Scientist: A tyrosine on one strand of our target, a VOC domain-containing protein, lies where the CDR1 and CDR3 loops of a nanobody meet it.

The target is: MIAYVTVGANDIARAERFYSAFLPALGYVLERYHGDLSYILPRQAGQSFAPPDFYVKSPFDGGAAVPGNGNMTAFEASGQAQVRALHAAALAAGGADEGQPGFRDAYGPHFYVGYLRDPDGNKIALFSSNPADPGRDG

The starting nanobody is: QLQLVESGGGLVQAGGSMRLSCAASRNIASFFVGWHRQAPGKQRELVAKIYRTSTSYADSVKGRFTISRDNTKNTVYLQMNSLKVEDTAVYYCAAWKPALPGAYWGQGTQVTVSS

Co-folded model of the target and the binder:
């Protein structure tokens, strides 16, 4: 299992505004930690493990944070409506659009995804595969 | 800020048992939590740590000490059995995140093992 994921930020306060626009609605709790950000999704009763933590940090070597080509972090939403709402909230909080919420022909008929760039260029996906929502073909 | 408070230390005879507690001021399920000890004139050493369900121990305490957690009470325990005079030290609780620098420390609790 993945224990944690990190993304680099050049301005922690700016990154906090972006990630705090949507991560709390997905159940994440922000824990500030010695100037870095730790977003945790608490373990529910009956779960063997908590979901992976998401860290936002200055690079260890002190250099500029740079996004990796082909890297992406995806967050699961409860449904298609939440994907749309949180994608819009992330844009309003300083993100950039990297693909509007919707279906993609290359993916399954219930996979509904929106893509973003955070303020440092890190790619983020918000998605849902909730079978209670309409699929691509109805 | 995370605050850690150790308790349960004191005087115990060699061969005896003692349980230390580390109470956290908030949820620590996402932290490494470790017990360190510092004997007089010695460097502080990690003796046990827990992260999620994973535990590890220093060779000097393996088989005698057991670290555990109670997430409903935000508390981590160190059960110390078959105590030796060499286990005499101030025991500190620490908590830290993987891959983020820094740690939070308690003030320590004295354990004295008499022969």
């Amino acid at each position: 299992m993945i224990a944690y994921v990190t993304v680099g930020a050049n301005d922690i306060a700016r990154a906090e505004r972006f990630y705090s626009a949507f991560l709390p609605a997905l159940g994440y709790v922000l824990e500030r930690y010695h100037g870095d950000l730790s977003y945790i999704l608490p373990r529910q009763a009956g779960q063997s493990f908590a979901p992976p933590d998401f860290y936002v940090k200055s690079p260890f070597d002190g250099g500029a944070a740079v996004p990796g080509n082909g890297n992406m972090t995806a967050f699961e939403a409860s449904g298609q409506a939440q994907v749309r709402a949180l994608h819009a909230a992330a844009l309003a909080a300083g993100g950039a659009d990297e693909g509007q919420p919707g279906f993609r022909d290359a993916y399954g008929p219930h996979f509904y995804v929106g893509y973003l760039r955070d303020p440092d260029g890190n790619k983020i996906a918000l998605f849902s595969s909730n079978p209670a929502d309409p699929g691509r073909d109805g | 800020q995370l605050q850690l408070v150790e308790s349960g230390g004191g005087l115990v005879q060699a061969g005896g048992s003692m349980r230390l507690s580390c109470a956290a001021s908030r949820n620590i399920a996402s932290f490494f939590v470790g017990w360190h000890r510092q004997a007089p004139g010695k460097q502080r050493e990690l003796v046990a740590k827990i992260y999620r369900t994973s535990t590890s121990y220093a060779d000097s305490v393996k088989g005698r000490f057991t670290i555990s957690r109670d997430n409903t009470k935000n508390t981590v325990y160190l059960q110390m059995n078959s105590l030796k005079v060499e286990d005499t030290a101030v025991y500190y609780c620490a908590a830290w995140k993987p891959a983020l620098p820094g740690a939070y420390w308690g003030q320590g609790t004295q354990v004295t093992v008499s022969s």

How should I read the mutants?

Colleague: The structures are computed rather than measured, as is every verdict on whether a change helps binding. Each mutant changes the nanobody and is compared with the running best, initially the starting design. Numbering is sequential along each chain, not by an antibody scheme.

Scientist: In CDR2, Arg52 hydrogen-bonds to the backbone of target Ala3. What does Arg52→Gly do?

Colleague: It is predicted to diminish binding. No reliable pose emerges, but glycine cannot supply that side-chain bond and may also loosen the loop.

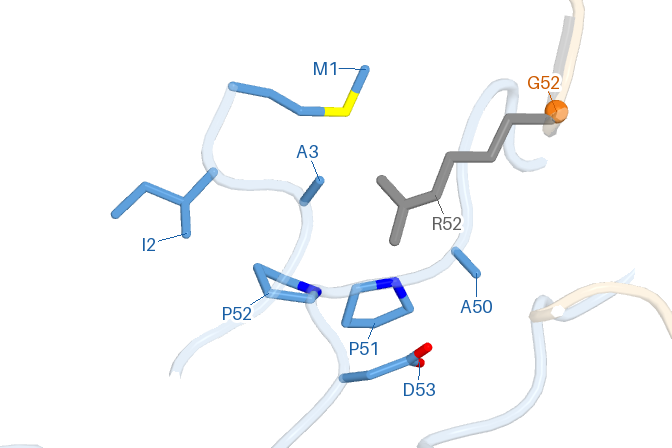
Arg52→Gly laid onto the earlier pose, with the old side chain gray, the new residue orange, and target residues including Ala3 and Ala50 blue. The close-ups each come from a single predicted structure, whose polar contacts are dashed; a bond that most other predictions lack is treated as absent in the text.

Scientist: What about Lys97→Arg, Pro98→Ile and Pro101→Arg in CDR3? Lys97 forms a salt bridge with target Glu31, hydrogen-bonds to target Tyr33 and Ser38, and lies against target Tyr55. Pro98 rests on target Tyr4, while Pro101 only grazes the surface.

Colleague: This mutant is expected to be a weaker binder. Its placement is uncertain. Arginine may fit lysine's network poorly despite keeping the charge, though any of the three changes could be responsible.

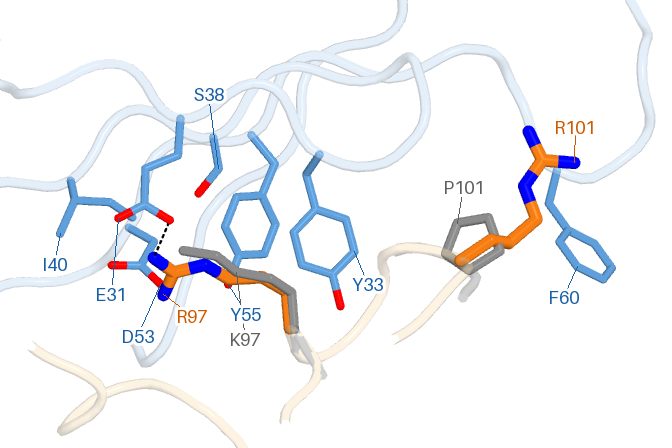
Lys97→Arg and Pro101→Arg, with target Glu31, Tyr33, Ser38, Tyr55 and Phe60.

Scientist: And Pro98→Thr alone, at that contact with target Tyr4?

Colleague: That is predicted to be harmful, with no dependable pose. Proline's ring probably both meets the tyrosine and holds CDR3 in shape.

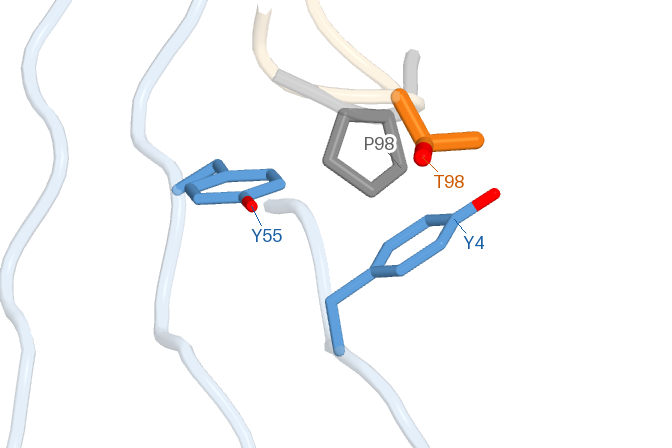
Pro98→Thr beside target Tyr4 and Tyr55.

Scientist: Suppose Phe31→Lys and Leu100→Tyr accompany Pro101→Arg. Phe31 leans on target Tyr33, and Leu100 sits among target Tyr33, Asp36, Tyr55 and Lys57.

Colleague: Together they are predicted to diminish binding. The new contacts are unclear. Disturbing two hydrophobic neighbours of target Tyr33 is a plausible cause, but no change is isolated.

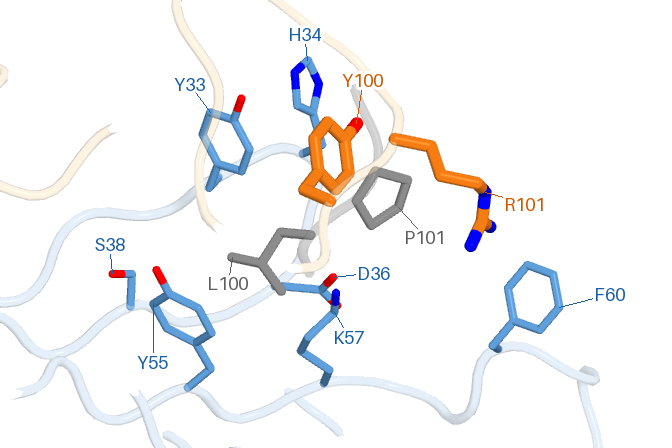
Leu100→Tyr and Pro101→Arg, with target Tyr33, Asp36, Tyr55, Lys57 and Phe60.

Scientist: Gly102 makes a backbone hydrogen bond to target Tyr33. How does Gly102→Thr fare?

Colleague: A weaker binder is expected, and it has no trustworthy pose. The bond may depend on a backbone turn that glycine adopts more easily than branched threonine.

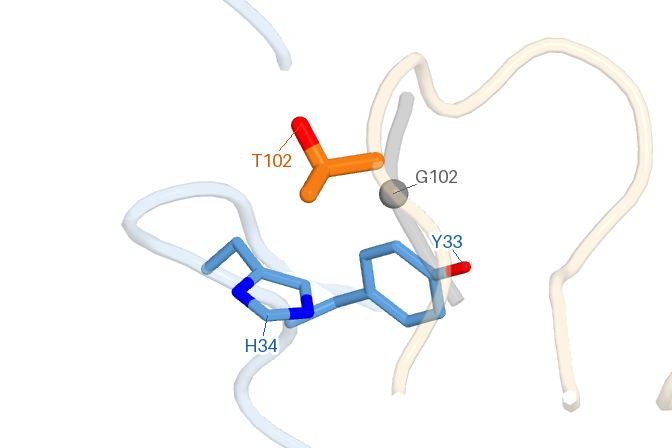
Gly102→Thr near target Tyr33 and His34.

Scientist: Ala29, in CDR1, has no lasting contact with the target. What about Ala29→Glu?

Colleague: It is predicted to boost binding and becomes the running best. Glu29 forms a salt bridge with target Arg43, and the nanobody's Arg52 gains contact with target Phe49. The added charge pair is the likely reason.

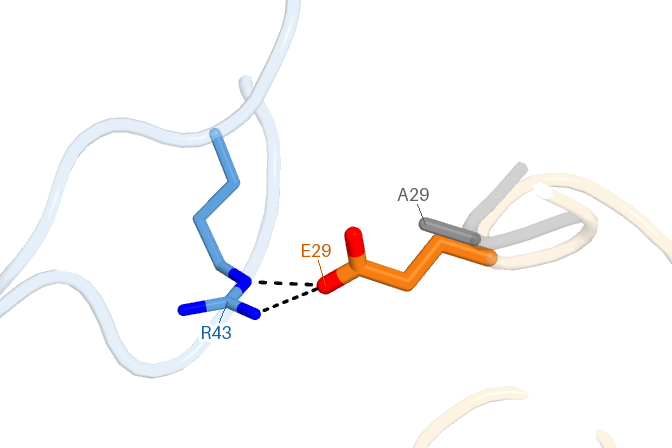
Ala29→Glu with target Arg43.

Scientist: Arg52 now touches target Ala3 and Phe49, and still bonds to the Ala3 backbone. What happens with Arg52→Tyr?

Colleague: The change is predicted to be harmful. Tyr52 lies against target Phe49 and Ala50, but the backbone bond goes. The nanobody's Ser30 gains a hydrogen bond to target Glu31, while its Arg26 and Phe31 lose packing there and its Thr53 leaves target Phe49. As with glycine, arginine's long reach to the backbone seems to be missed.

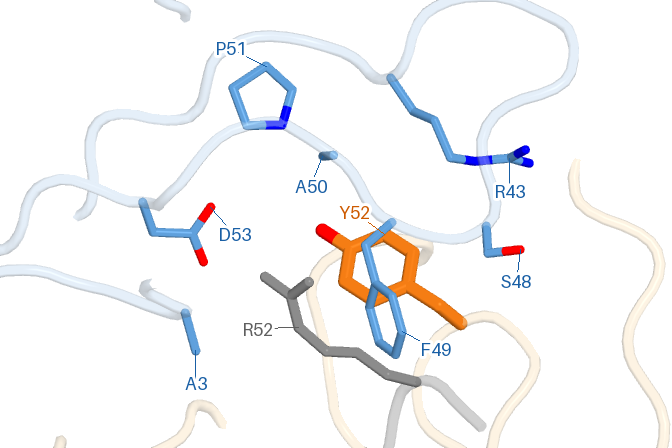
Arg52→Tyr among target Ala3, Phe49 and Ala50.

Scientist: At the end of CDR3, Tyr104 rests against target Tyr33 and His34. What of Tyr104→Thr?

Colleague: That is predicted to diminish binding greatly. No convincing complex emerges; threonine is probably too small to cover those two rings.

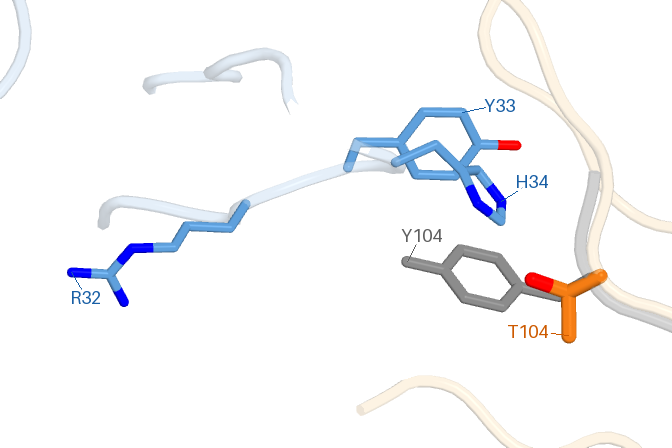
Tyr104→Thr with target Arg32, Tyr33 and His34.

Scientist: And Tyr104→Thr together with Lys97→Ile and Ala103→His? Lys97 still pairs with target Glu31, and Ala103 just brushes target Tyr33 and His34.

Colleague: This is expected to be a far weaker binder, again without a settled pose. Isoleucine cannot form lysine's salt bridge, but Tyr104→Thr is already very costly alone, so the share of the other changes is unknown.

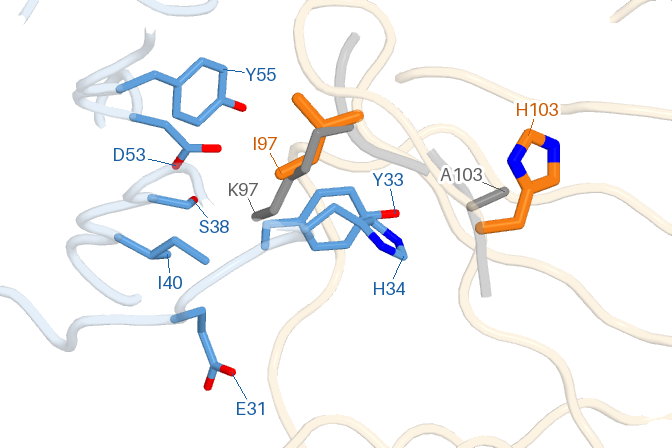
Lys97→Ile and Ala103→His, with target Glu31, Tyr33, His34, Ser38 and Tyr55.

Scientist: What does Tyr104→Val do against target Tyr33 and His34?

Colleague: It is predicted to be harmful. The pose is unresolved, but valine and threonine together suggest that a short branched side chain, polar or not, cannot replace the aromatic ring.

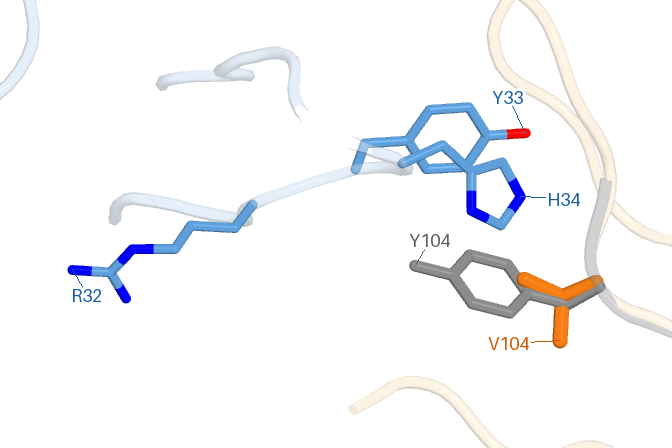
Tyr104→Val with target Arg32, Tyr33 and His34.

Scientist: Next door, Ala103 lightly touches the same target pair. How about Ala103→Lys?

Colleague: It is predicted to be harmless but no improvement, so the running best keeps alanine. Lysine makes the same glancing contact, suggesting that its extra length points away.

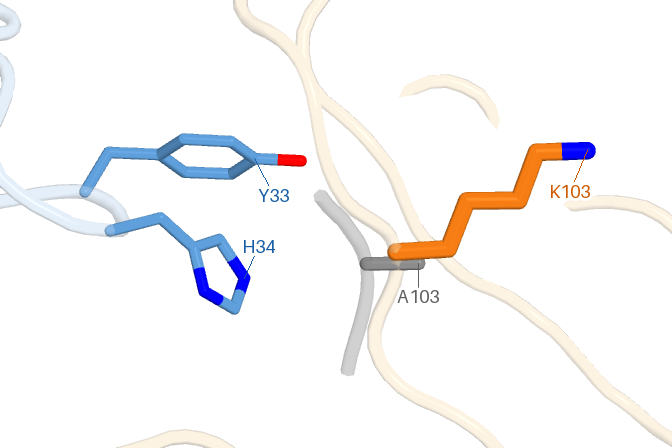
Ala103→Lys near target Tyr33 and His34.

Scientist: Take Asn27→Asp, Leu100→Phe and Ala103→Val. Asn27 in CDR1 has no steady partner, Leu100 nestles by target Tyr33 and Tyr55, and Ala103 is peripheral.

Colleague: The combination is predicted to diminish binding. Phenylalanine might crowd leucine's space, but with three changes and no credible pose, that is conjecture.

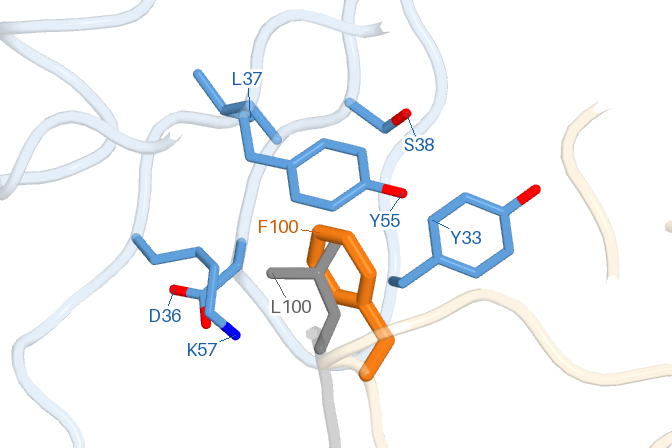
Leu100→Phe among target Tyr33, Asp36, Tyr55 and Lys57.

Scientist: In the running best, Phe31 contacts target Glu31 and Tyr33. What comes of Phe31→Tyr?

Colleague: This mutant is expected to be a stronger binder and takes over as the running best. The ring keeps both contacts and adds a hydrogen bond to target Glu31, presumably because the new hydroxyl reaches the carboxylate.

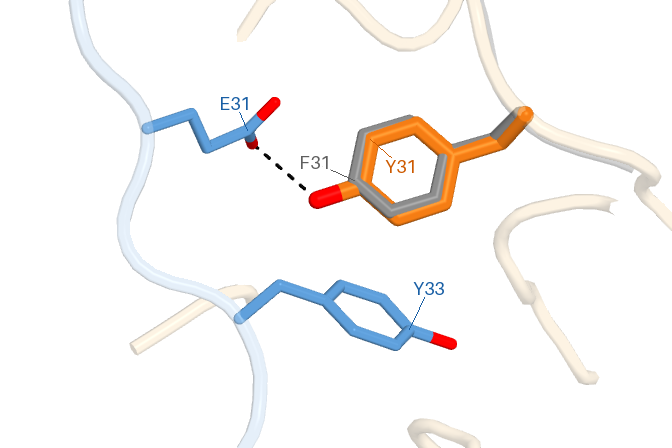
Phe31→Tyr with target Glu31 and Tyr33.

Scientist: What about Ile28→Val, Phe32→Val and Pro101→Lys? Neither CDR1 residue holds a contact, and Pro101 skims target Tyr33, His34 and Asp36.

Colleague: The set is predicted to be helpful, and all three enter the running best. Lys101 lies against target Phe60, while the valines stay out of steady contact. Lysine's long hydrocarbon stem may suit that ring, but the valines could also reshape CDR1, so none gets sole credit. Arginine at 101 came with other interface changes, which may explain why those mutants fared differently.

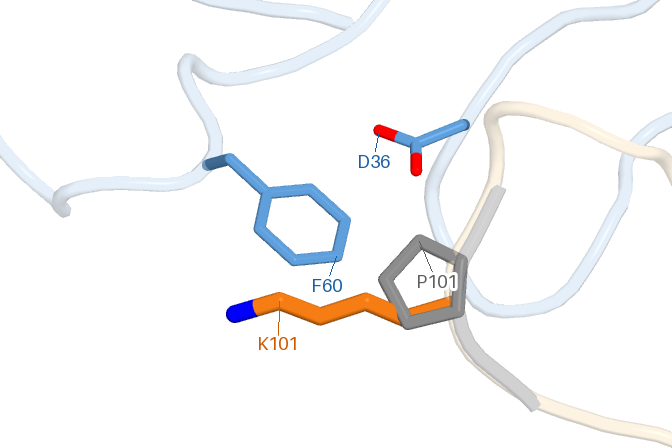
Pro101→Lys with target Asp36 and Phe60.

Scientist: Leu100 still touches target Tyr33, Asp36, Tyr55 and Lys57. What does Leu100→Phe do by itself?

Colleague: It is predicted to diminish binding sharply. Phenylalanine keeps the same partners, but the nanobody's Lys97 loses contact with target Tyr55, and its Tyr104 with target His34. Lys97 does gain packing on target Glu31, and Arg52 a bond to the backbone of target Pro51. A bulky ring may displace its CDR3 neighbours, which would fit both earlier mutants with an aromatic residue here.

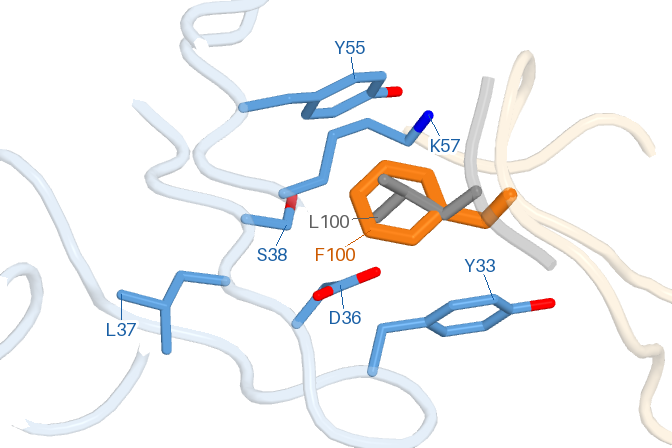
Leu100→Phe with target Tyr33, Asp36, Ser38, Tyr55 and Lys57.

Scientist: And Ala103→Ser, at the fringe of target Tyr33 and His34?

Colleague: Predicted binding is about unchanged, and alanine stays. Serine hardly engages either residue, so as with lysine there seems little to gain or lose.

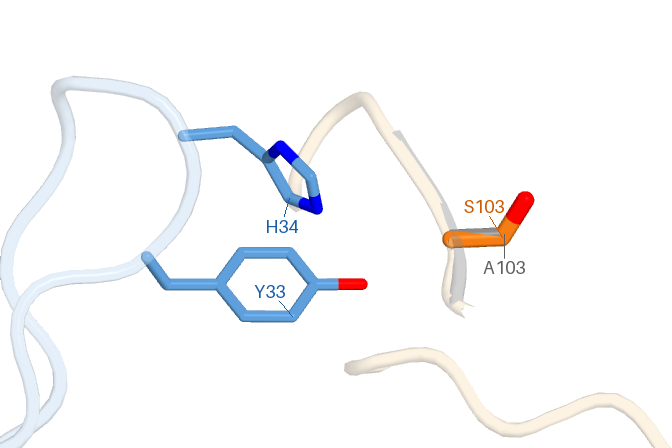
Ala103→Ser near target Tyr33 and His34.

Scientist: In CDR1, Ser30 touches target Ile40. What about Ser30→His?

Colleague: It is predicted to be neutral and is not kept. Histidine retains target Ile40, reaches target Ala50 and hydrogen-bonds to target Asp53. The nanobody's Glu29 gains packing on target Arg43, while its Tyr31 loses packing on target Glu31. The contacts do not clearly explain the lack of benefit.

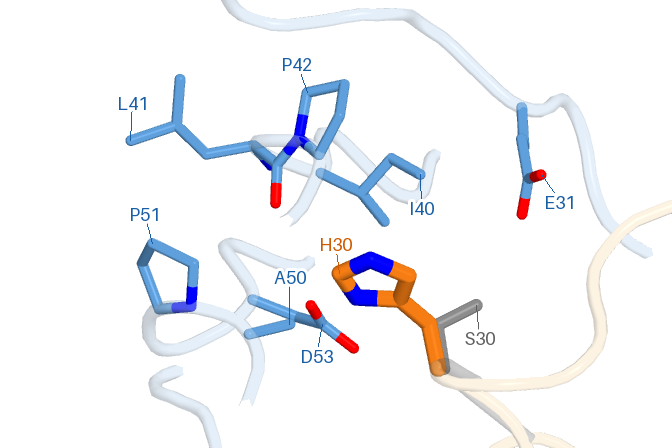
Ser30→His with target Glu31, Ile40, Ala50 and Asp53.

Scientist: Which design is best overall?

Colleague: The one carrying Ile28→Val, Ala29→Glu, Phe31→Tyr, Phe32→Val and Pro101→Lys. It is expected to be a much stronger binder than the start, with moderate confidence in its modelled interface.

Its sequence is: QLQLVESGGGLVQAGGSMRLSCAASRNVESYVVGWHRQAPGKQRELVAKIYRTSTSYADSVKGRFTISRDNTKNTVYLQMNSLKVEDTAVYYCAAWKPALKGAYWGQGTQVTVSS

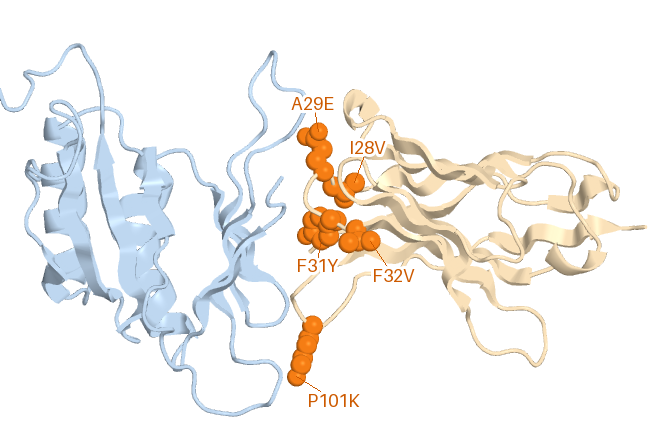
The whole final complex, with the target pale blue, the nanobody pale orange, and side chains that differ from the start as orange spheres.

Scientist: So what does this target want from a binder?

Colleague: The predictions favor a CDR3 fitted closely around target Tyr33 and its neighbouring strands. That means lysine at 97 for target Glu31 and Ser38, proline at 98 against target Tyr4, leucine at 100, glycine at 102, and tyrosine at 104 across target Tyr33 and His34.

Around that core, they favor glutamate at 29 facing target Arg43, tyrosine at 31 bonding to target Glu31, and arginine at 52 reaching the target backbone, at Ala50 in the final model. Lysine at 101 by target Phe60 is supported only together with valines at 28 and 32.

They argue against an aromatic ring at 100, a short branched residue at 104, threonine at 98 or 102, and glycine or tyrosine at 52. Positions 30 and 103 tolerate the single changes tried, without predicted gain.